The starting design is a 126-residue nanobody (VHH) with no well-defined predicted position on its target, a DUF4376 domain-containing protein from Parabacteroides. All structures and mutation effects described here come from computational prediction, not from measurement.

Target: MELTLKDRVLILNNVLPMYDSRKNIGLKISVTDKIKLSDTEQKDIVTTPVGNGEFEVSFKTVDAMTGIKSFDFTDDELMYLKQRVDFIDRNGMFSAETIESYTKILDEPFVSADKQAEWNKAQGMDTEQ

Starting nanobody: QVQLVESGGGLVQAGGSLRLSCAVSGRPEDMAAVGWFRQAPGKEREFVATILYNIELDLYADSVKGRFTISRDTAKNMVFLQMNSLKIEDTALYYCAVSEMRGSFSFGNEKYYSYWGQGTQVTVSS

Here is the predicted structure of the unmutated complex.
């Protein structure tokens, strides 16, 4: 899964919750360890107001601005991320600034066909409601 | 029950400094950001500063950039607003607020904040 810095900041701060079940916090810790920002990356973060109290996140350097990195999530980790983004969607908390990042998470295919089928079934029922 | 208690307000001369504190008690289900807003008499409440709670990324209104600094102590579940070079225009009731859910980096918009304190008065005199 290819993630920009913005995608990683959104996952770390908005998608992953502070509190969850023991199993889910285990998954949070595993995802966090994979995608956490290095000290250098964190120092390069720039926030820019874009109106309506919204801010855009970018990097100071050209290398940081092109800082797409590839991360491998297990199917359990990916299911957790998708469920969290689905929860954000159900609460009406998508925005023009986040929709691309959140849709990337929702669209990422599972490795297991059984897990993919489980997700597809759940989405059909949630989407119609 | 989630409660927010602001402190550190008071009367200060222009050019002076104050440090506001916000203590968060109870347990918000998810804490994405803690922000400061202010309301002067006869004006709408406006954004001052916010901090993203998990990664310490701070955001400021243009009117306070370079003068105000937001910070946190996660062990004590506290957020601080250091206000330097205070101006008469900074006179307001200052509110602390918590955002639980995130769809965006819209943390400067008060509608995304679910819990609010009662406010602490800051009065800047000439």
């Amino acid at each position: 899964m290819e993630l920009t810095l913005k995608d990683r900041v959104l996952i770390l701060n908005n998608v992953l919750p502070m509190y969850d079940s023991r199993k889910n916090i285990g998954l949070k810790i595993s995802v966090t360890d994979k995608i956490k920002l290095s000290d250098t990356e964190q120092k390069d973060i720039v926030t820019t107001p874009v109106g309506n109290g919204e801010f855009e996140v970018s990097f100071k350097t050209v290398d940081a601005m092109t800082g797409i990195k590839s991360f491998d999530f297990t199917d359990d980790e990916l299911m957790y991320l998708k469920q969290r983004v689905d929860f954000i969607d159900r609460n009406g908390m998508f925005s023009a600034e986040t929709i691309e990042s959140y849709t990337k998470i929702l669209d990422e295919p599972f490795v297991s066909a059984d897990k993919q089928a489980e997700w597809n079934k759940a989405q059909g029922m949630d989407t119609e409601q | 029950q989630v409660q927010l208690v602001e402190s550190g307000g008071g009367l200060v001369q222009a050019g002076g400094s104050l440090r506001l504190s916000c203590a968060v008690s109870g347990r918000p289900e998810d804490m994405a950001a803690v922000g400061w807003f202010r309301q002067a008499p006869g004006k709408e409440r406006e954004f001052v500063a916010t901090i993203l709670y998990n990664i310490e990324l701070d955001l400021y209104a243009d009117s306070v950039k370079g003068r105000f600094t937001i910070s946190r102590d996660t062990a004590k579940n506290m957020v601080f607003l250091q206000m330097n070079s205070l101006k008469i225009e900074d006179t307001a009731l200052y509110y602390c607020a918590v955002s639980e859910m995130r769809g965006s980096f819209s943390f400067g918009n008060e509608k995304y904040y679910s819990y609010w304190g009662q406010g602490t008065q800051v009065t800047v005199s000439s």

Residues are numbered sequentially along each chain, not by an antibody scheme. Each trial modifies the best design so far, called the reference, and is compared with it.

Trial 1 makes L57->V/S106->H in the binder's CDR2 and CDR3, where no contacts can yet be assigned. The variant ranks lower. Its placement is also uncertain, so there is no structural explanation to offer.

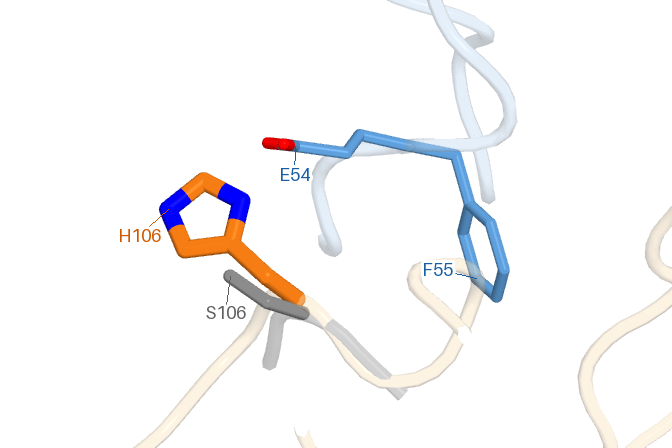
S106->H near target E54 and F55, with the old binder overlaid on the new pose, the old side chain gray, the new one orange and target residues blue. Each close-up shows one of several predicted models, with close polar atoms joined by dashes; the text counts only contacts that most of the models share.

Trial 2, L52->N/L59->Y, replaces two CDR2 leucines that have no established partners. Predicted affinity decreases. The nanobody still has no settled position, and the loss cannot be assigned to either mutation.

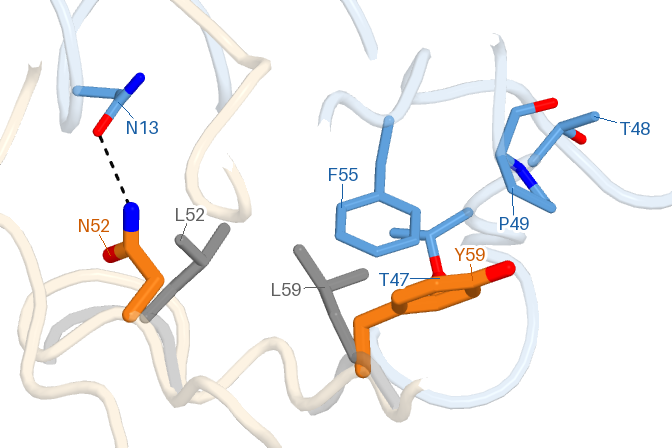
L52->N/L59->Y with target N13, T47, P49 and F55, the old binder overlaid on the new pose.

Trial 3 puts a larger, polar side chain into CDR1 with A32->H, at a site whose contacts are unknown. The ranking is essentially unchanged. The pose remains unresolved, and the starting design stays the reference.

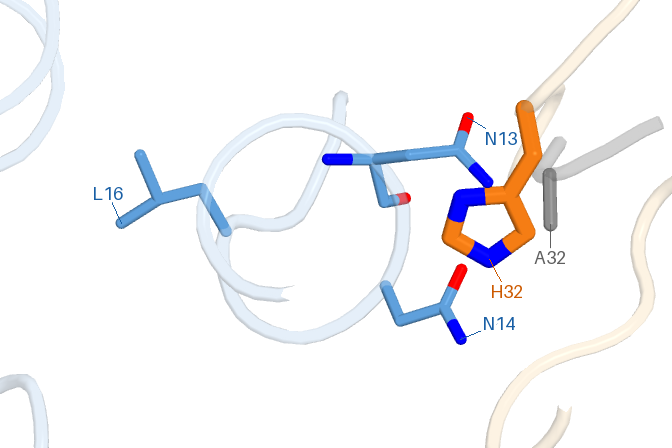
A32->H beside target N13, N14 and L16.

Trial 4, L52->I/L57->M, reshapes two hydrophobic CDR2 residues, again without known partners. The result is a poorer predicted binder. Keeping both positions nonpolar is not enough, though without a reliable pose the reason is unclear.

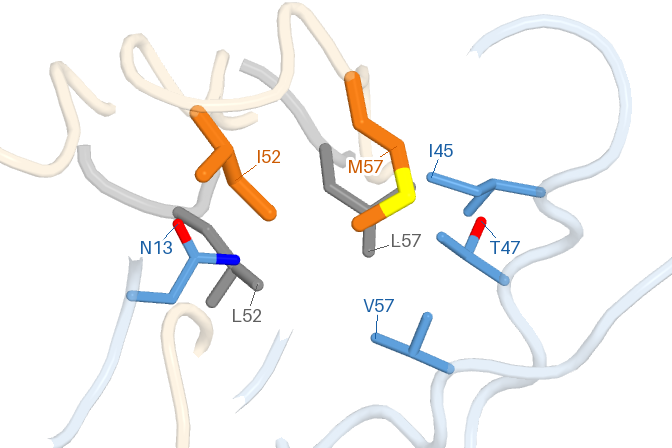
L52->I/L57->M with target N13, I45, T47 and V57.

Trial 5 makes R102->P in CDR3, where the arginine has no assignable contacts. This design ranks higher and becomes the reference. A defined pose emerges, in which binder P102 rests against target N14 and hydrogen-bonds to it through its backbone. Proline may stiffen the loop in a useful shape, or the removal of a long, charged side chain may be what helps.

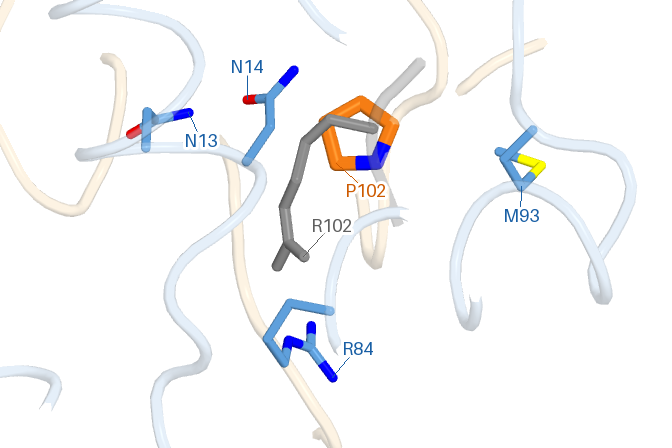
R102->P among target N13, N14, R84 and M93.

Trial 6 combines A32->T/N54->R in CDR1 and CDR2. Both old residues make backbone hydrogen bonds to target N13; binder N54 also lies against N13 and bonds to the target backbone at L12 and N13. Predicted affinity increases sharply, and both mutations are carried forward. The bonds to N13 persist, while T32 adds contact with target N14. R54 bonds to the target backbone at L16 in place of L12 and stretches along P17 and M18. Arginine's reach plausibly lets it combine backbone recognition with wider packing, but its contribution cannot be separated from threonine's.

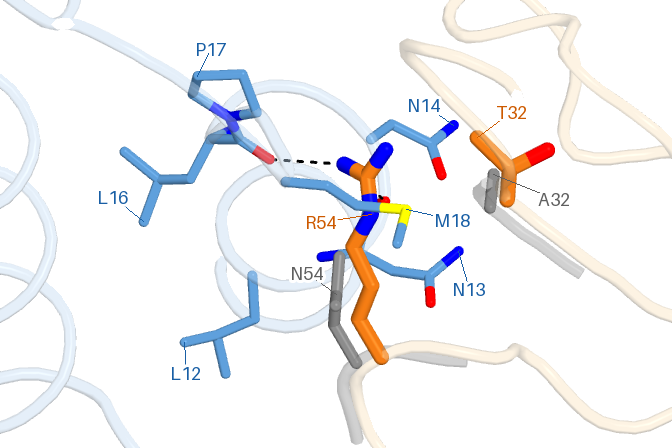
A32->T/N54->R with target L12, N13, N14, L16, P17 and M18.

Trial 7, G103->V, changes a CDR3 glycine whose backbone hydrogen-bonds to target M93, S95 and T98. The variant is a better predicted binder and takes over as the reference. V103 nestles against target E97 and T98, and its backbone bonds to N14. Binder P102 and S104 give up their backbone bonds to N14, but S104 now engages target N13 and N14 with its side chain and E97 with its backbone. The gain probably reflects both the added packing and the reorganized loop.

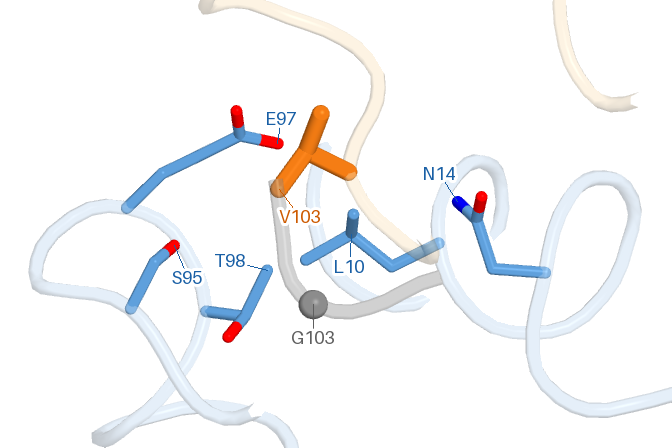
G103->V near target N14, S95, E97 and T98, the old binder overlaid on the new pose.

Trial 8 makes L59->K in CDR2, where the leucine sits against target T47 and F55. The design ranks far lower, and its pose is no longer well defined. A charged amine is likely a poor match for this patch, where leucine can cover an aromatic ring without the cost of burying a charge.

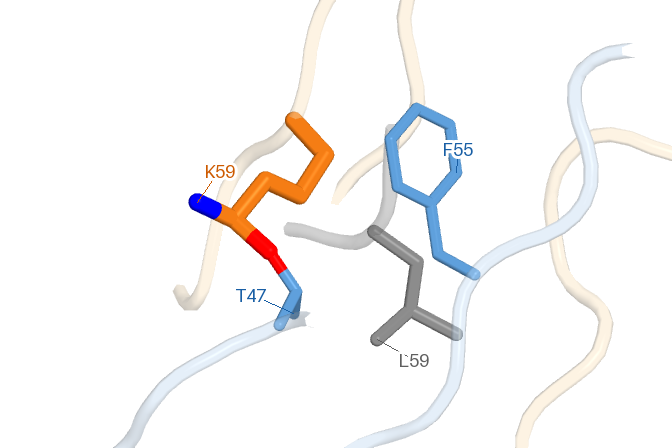
L59->K beside target T47 and F55.

Trial 9, S106->N, alters a CDR3 serine that hydrogen-bonds to target E97 through both side chain and backbone. Predicted affinity decreases. N106 instead contacts target E54 and bonds to its backbone, while binder V103 loses its packing and S104 its bond to target N13. The short hydroxyl side chain seems better suited to holding the loop against E97.

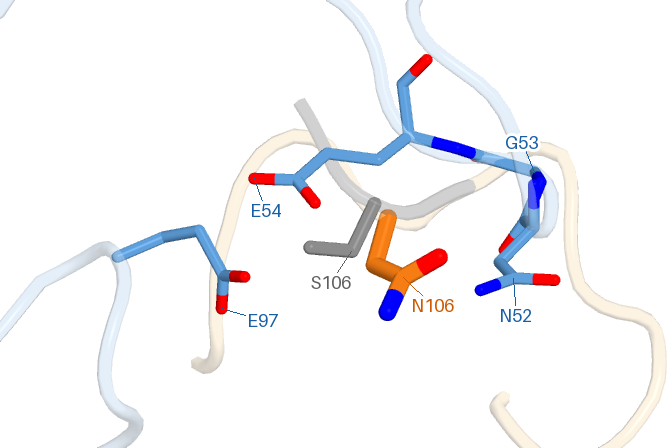
S106->N with target N52, G53, E54 and E97.

Trial 10, F107->W, enlarges a CDR3 residue that only grazes target G53. This is a much poorer predicted binder. W107 gains a backbone bond with G53, but binder V103 leaves target E97 and T98, and S104 loses its bond to N13. Accommodating the larger ring apparently disturbs more valuable contacts earlier in the loop.

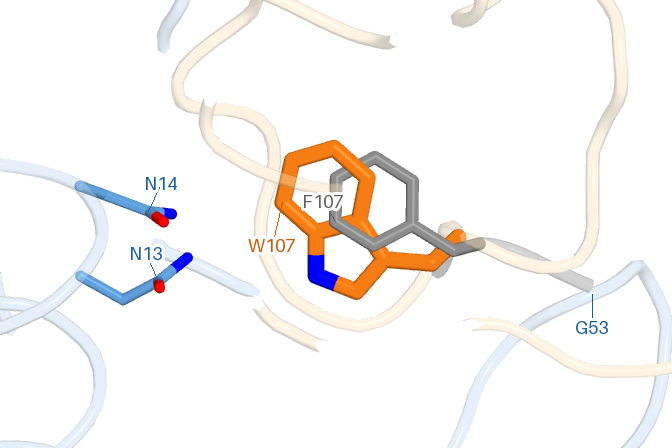
F107->W with target N13, N14 and G53.

Trial 11 makes M101->Y in CDR3, where methionine has only marginal contact with target N14. The variant ranks lower. Tyrosine reaches target M93, but the contacts of binder V103 with E97 and S104 with N13 disappear. Here too, added bulk may unsettle the neighbors.

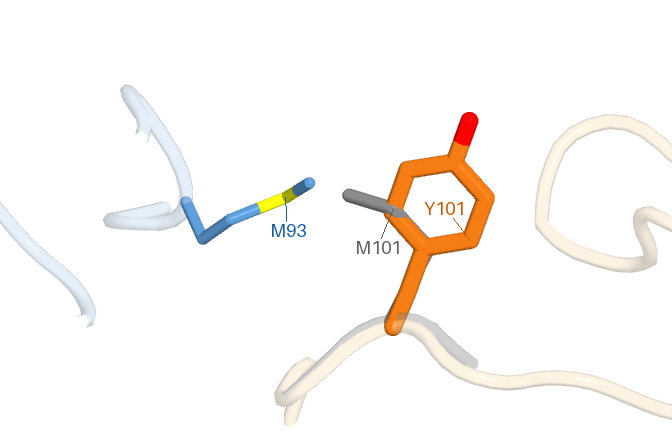
M101->Y next to target M93.

Trial 12 pairs V103->G/G108->A in CDR3. The valine contacts target N14, E97 and T98, and the glycine shares a backbone bond with target G53. Predicted affinity decreases steeply. A108 keeps that bond and adds packing, while G103 returns to bonding with target S95 and T98. Binder S104 loses its bond to N13, and framework residues F47 and K65 lose contacts too. Undoing trial 7 probably explains part of the drop, although the alanine may contribute.

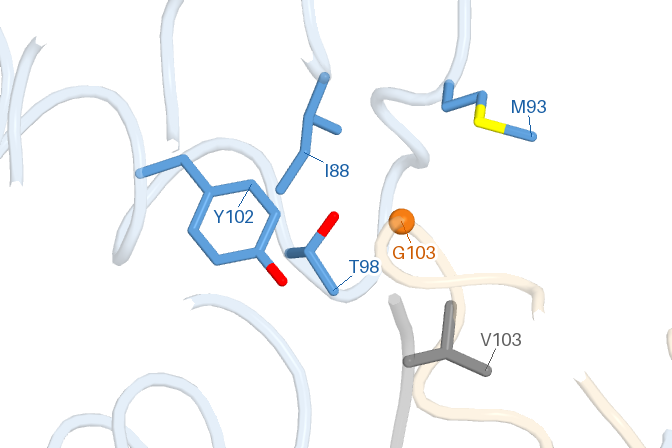
V103->G near target I88, M93, T98 and Y102, the old binder overlaid on the new pose.

Trial 13, Y112->K, replaces a CDR3 tyrosine that just brushes target S95. The design ranks much lower. Lysine finds no consistent partner, and contacts vanish elsewhere: binder Y53 with target N13, L57 with target V9, and P102 with target Y102. The tyrosine's own contact hardly explains such a loss, so it may help support the nanobody's loops.

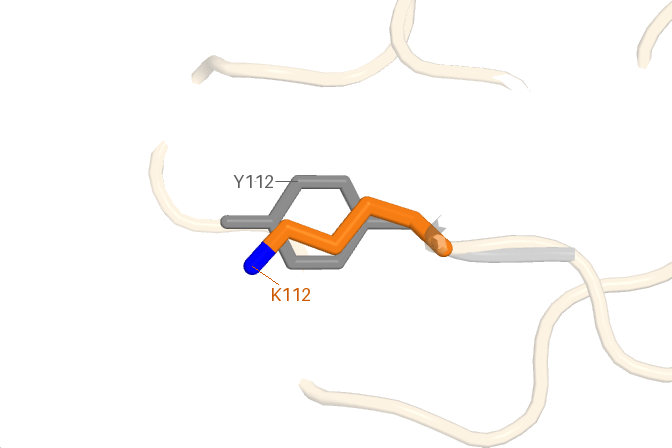
Y112->K with the old binder overlaid on the new pose and no target residue near enough to draw.

Trial 14 adds a hydroxyl in CDR3 with F105->Y. The phenylalanine lies among target K6, V9, F55, V57 and E97, and its backbone bonds to F55 and E97. A far poorer predicted binder results, with no dependable pose. The likely reading is that this snug, largely nonpolar site has neither room nor a partner for the hydroxyl.

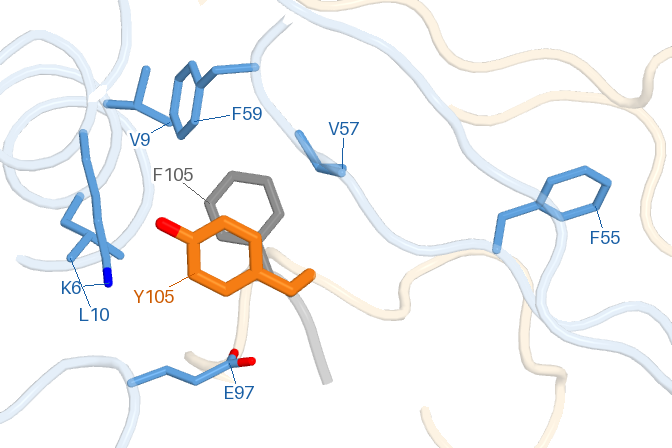
F105->Y among target K6, V9, L10, F55, V57, F59 and E97.

Trial 15 combines S106->N/G108->A, at CDR3 positions that hydrogen-bond to target E97 and G53, respectively. Predicted affinity decreases, and the nanobody shifts. N106 retains a backbone bond to E97 and reaches target E56 and V57, while A108 trades the G53 bond for contact with target F55. Binder R54 leaves target P17, and I55 and L57 leave V9. R54 also approaches target R84, so repulsion between positive charges may compound the lost packing.

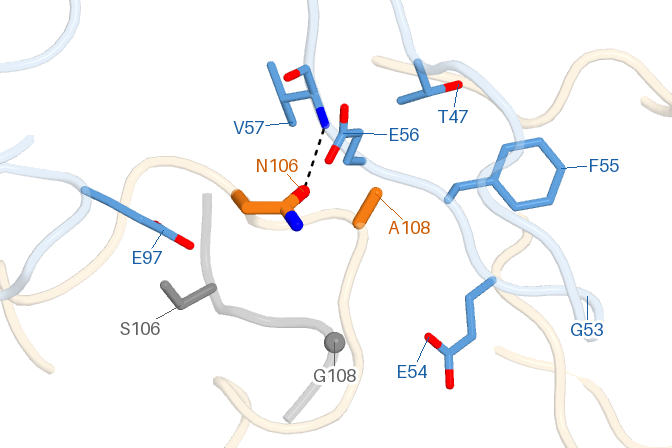
S106->N/G108->A with target G53, F55, E56, V57 and E97.

Trial 16 makes L59->V/V103->T. The CDR2 leucine covers target T47 and F55, and the CDR3 valine contacts N14, E97 and T98. The variant ranks far lower. V59 keeps the same partners, but T103 exchanges the valine's contacts for target M93, and binder Y53, L57 and K65 each lose an interaction. Shorter reach at one site or added polarity at the other could be responsible.

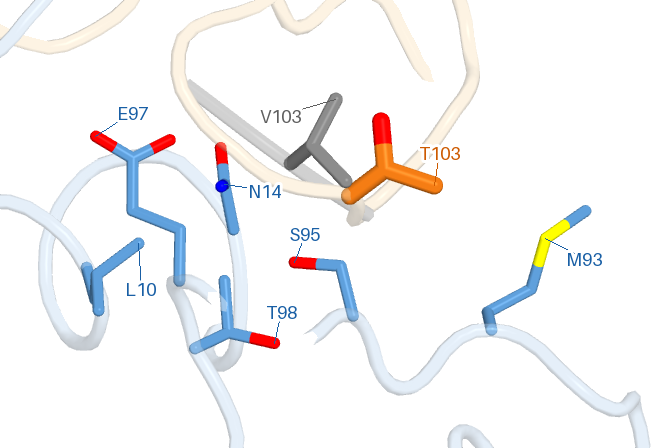
V103->T with target N14, M93, S95, E97 and T98.

The best design overall is the reference from trial 7, carrying A32->T/N54->R/R102->P/G103->V. It ranks far higher than the start and has a confidently predicted interface.

Final nanobody: QVQLVESGGGLVQAGGSLRLSCAVSGRPEDMTAVGWFRQAPGKEREFVATILYRIELDLYADSVKGRFTISRDTAKNMVFLQMNSLKIEDTALYYCAVSEMPVSFSFGNEKYYSYWGQGTQVTVSS

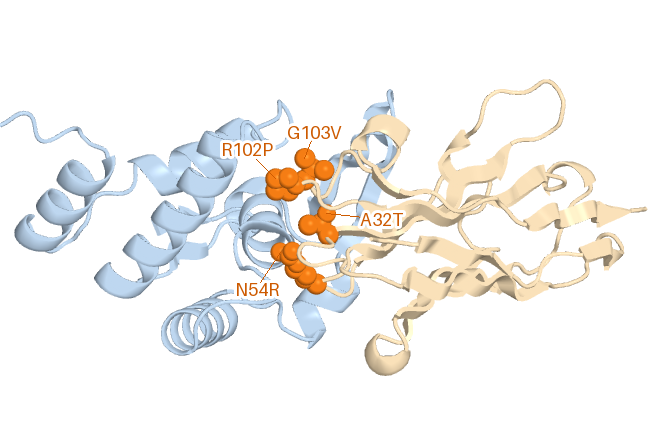
The final complex, with the target pale blue, the binder pale orange and side chains that differ from the start shown as orange spheres.

The predictions favor a binder that surrounds the target's helical N13 and N14 with hydrogen bonds from all three CDRs, here through T32, Y53, R54, V103 and S104. Threonine at binder position 32 and a long hydrogen-bond donor, arginine, at 54 are supported as a pair. In CDR3, the preference is for proline at 102, a compact hydrophobe at 103 against target E97 and T98, and phenylalanine at 105 among target V9, F55 and V57. A small hydroxyl at 106 suits target E97, and a nonpolar leucine at 59 suits target T47 and F55.

The predictions disfavor a positive charge at binder position 59, a ring hydroxyl at 105, and larger side chains at 101, 106 or 107. Binder G108 is worth keeping, though alanine appears there only alongside other mutations. Light contact does not make a position free to change: replacing binder M101, F107 or Y112 lowers predicted affinity, each time with contacts lost elsewhere in the interface.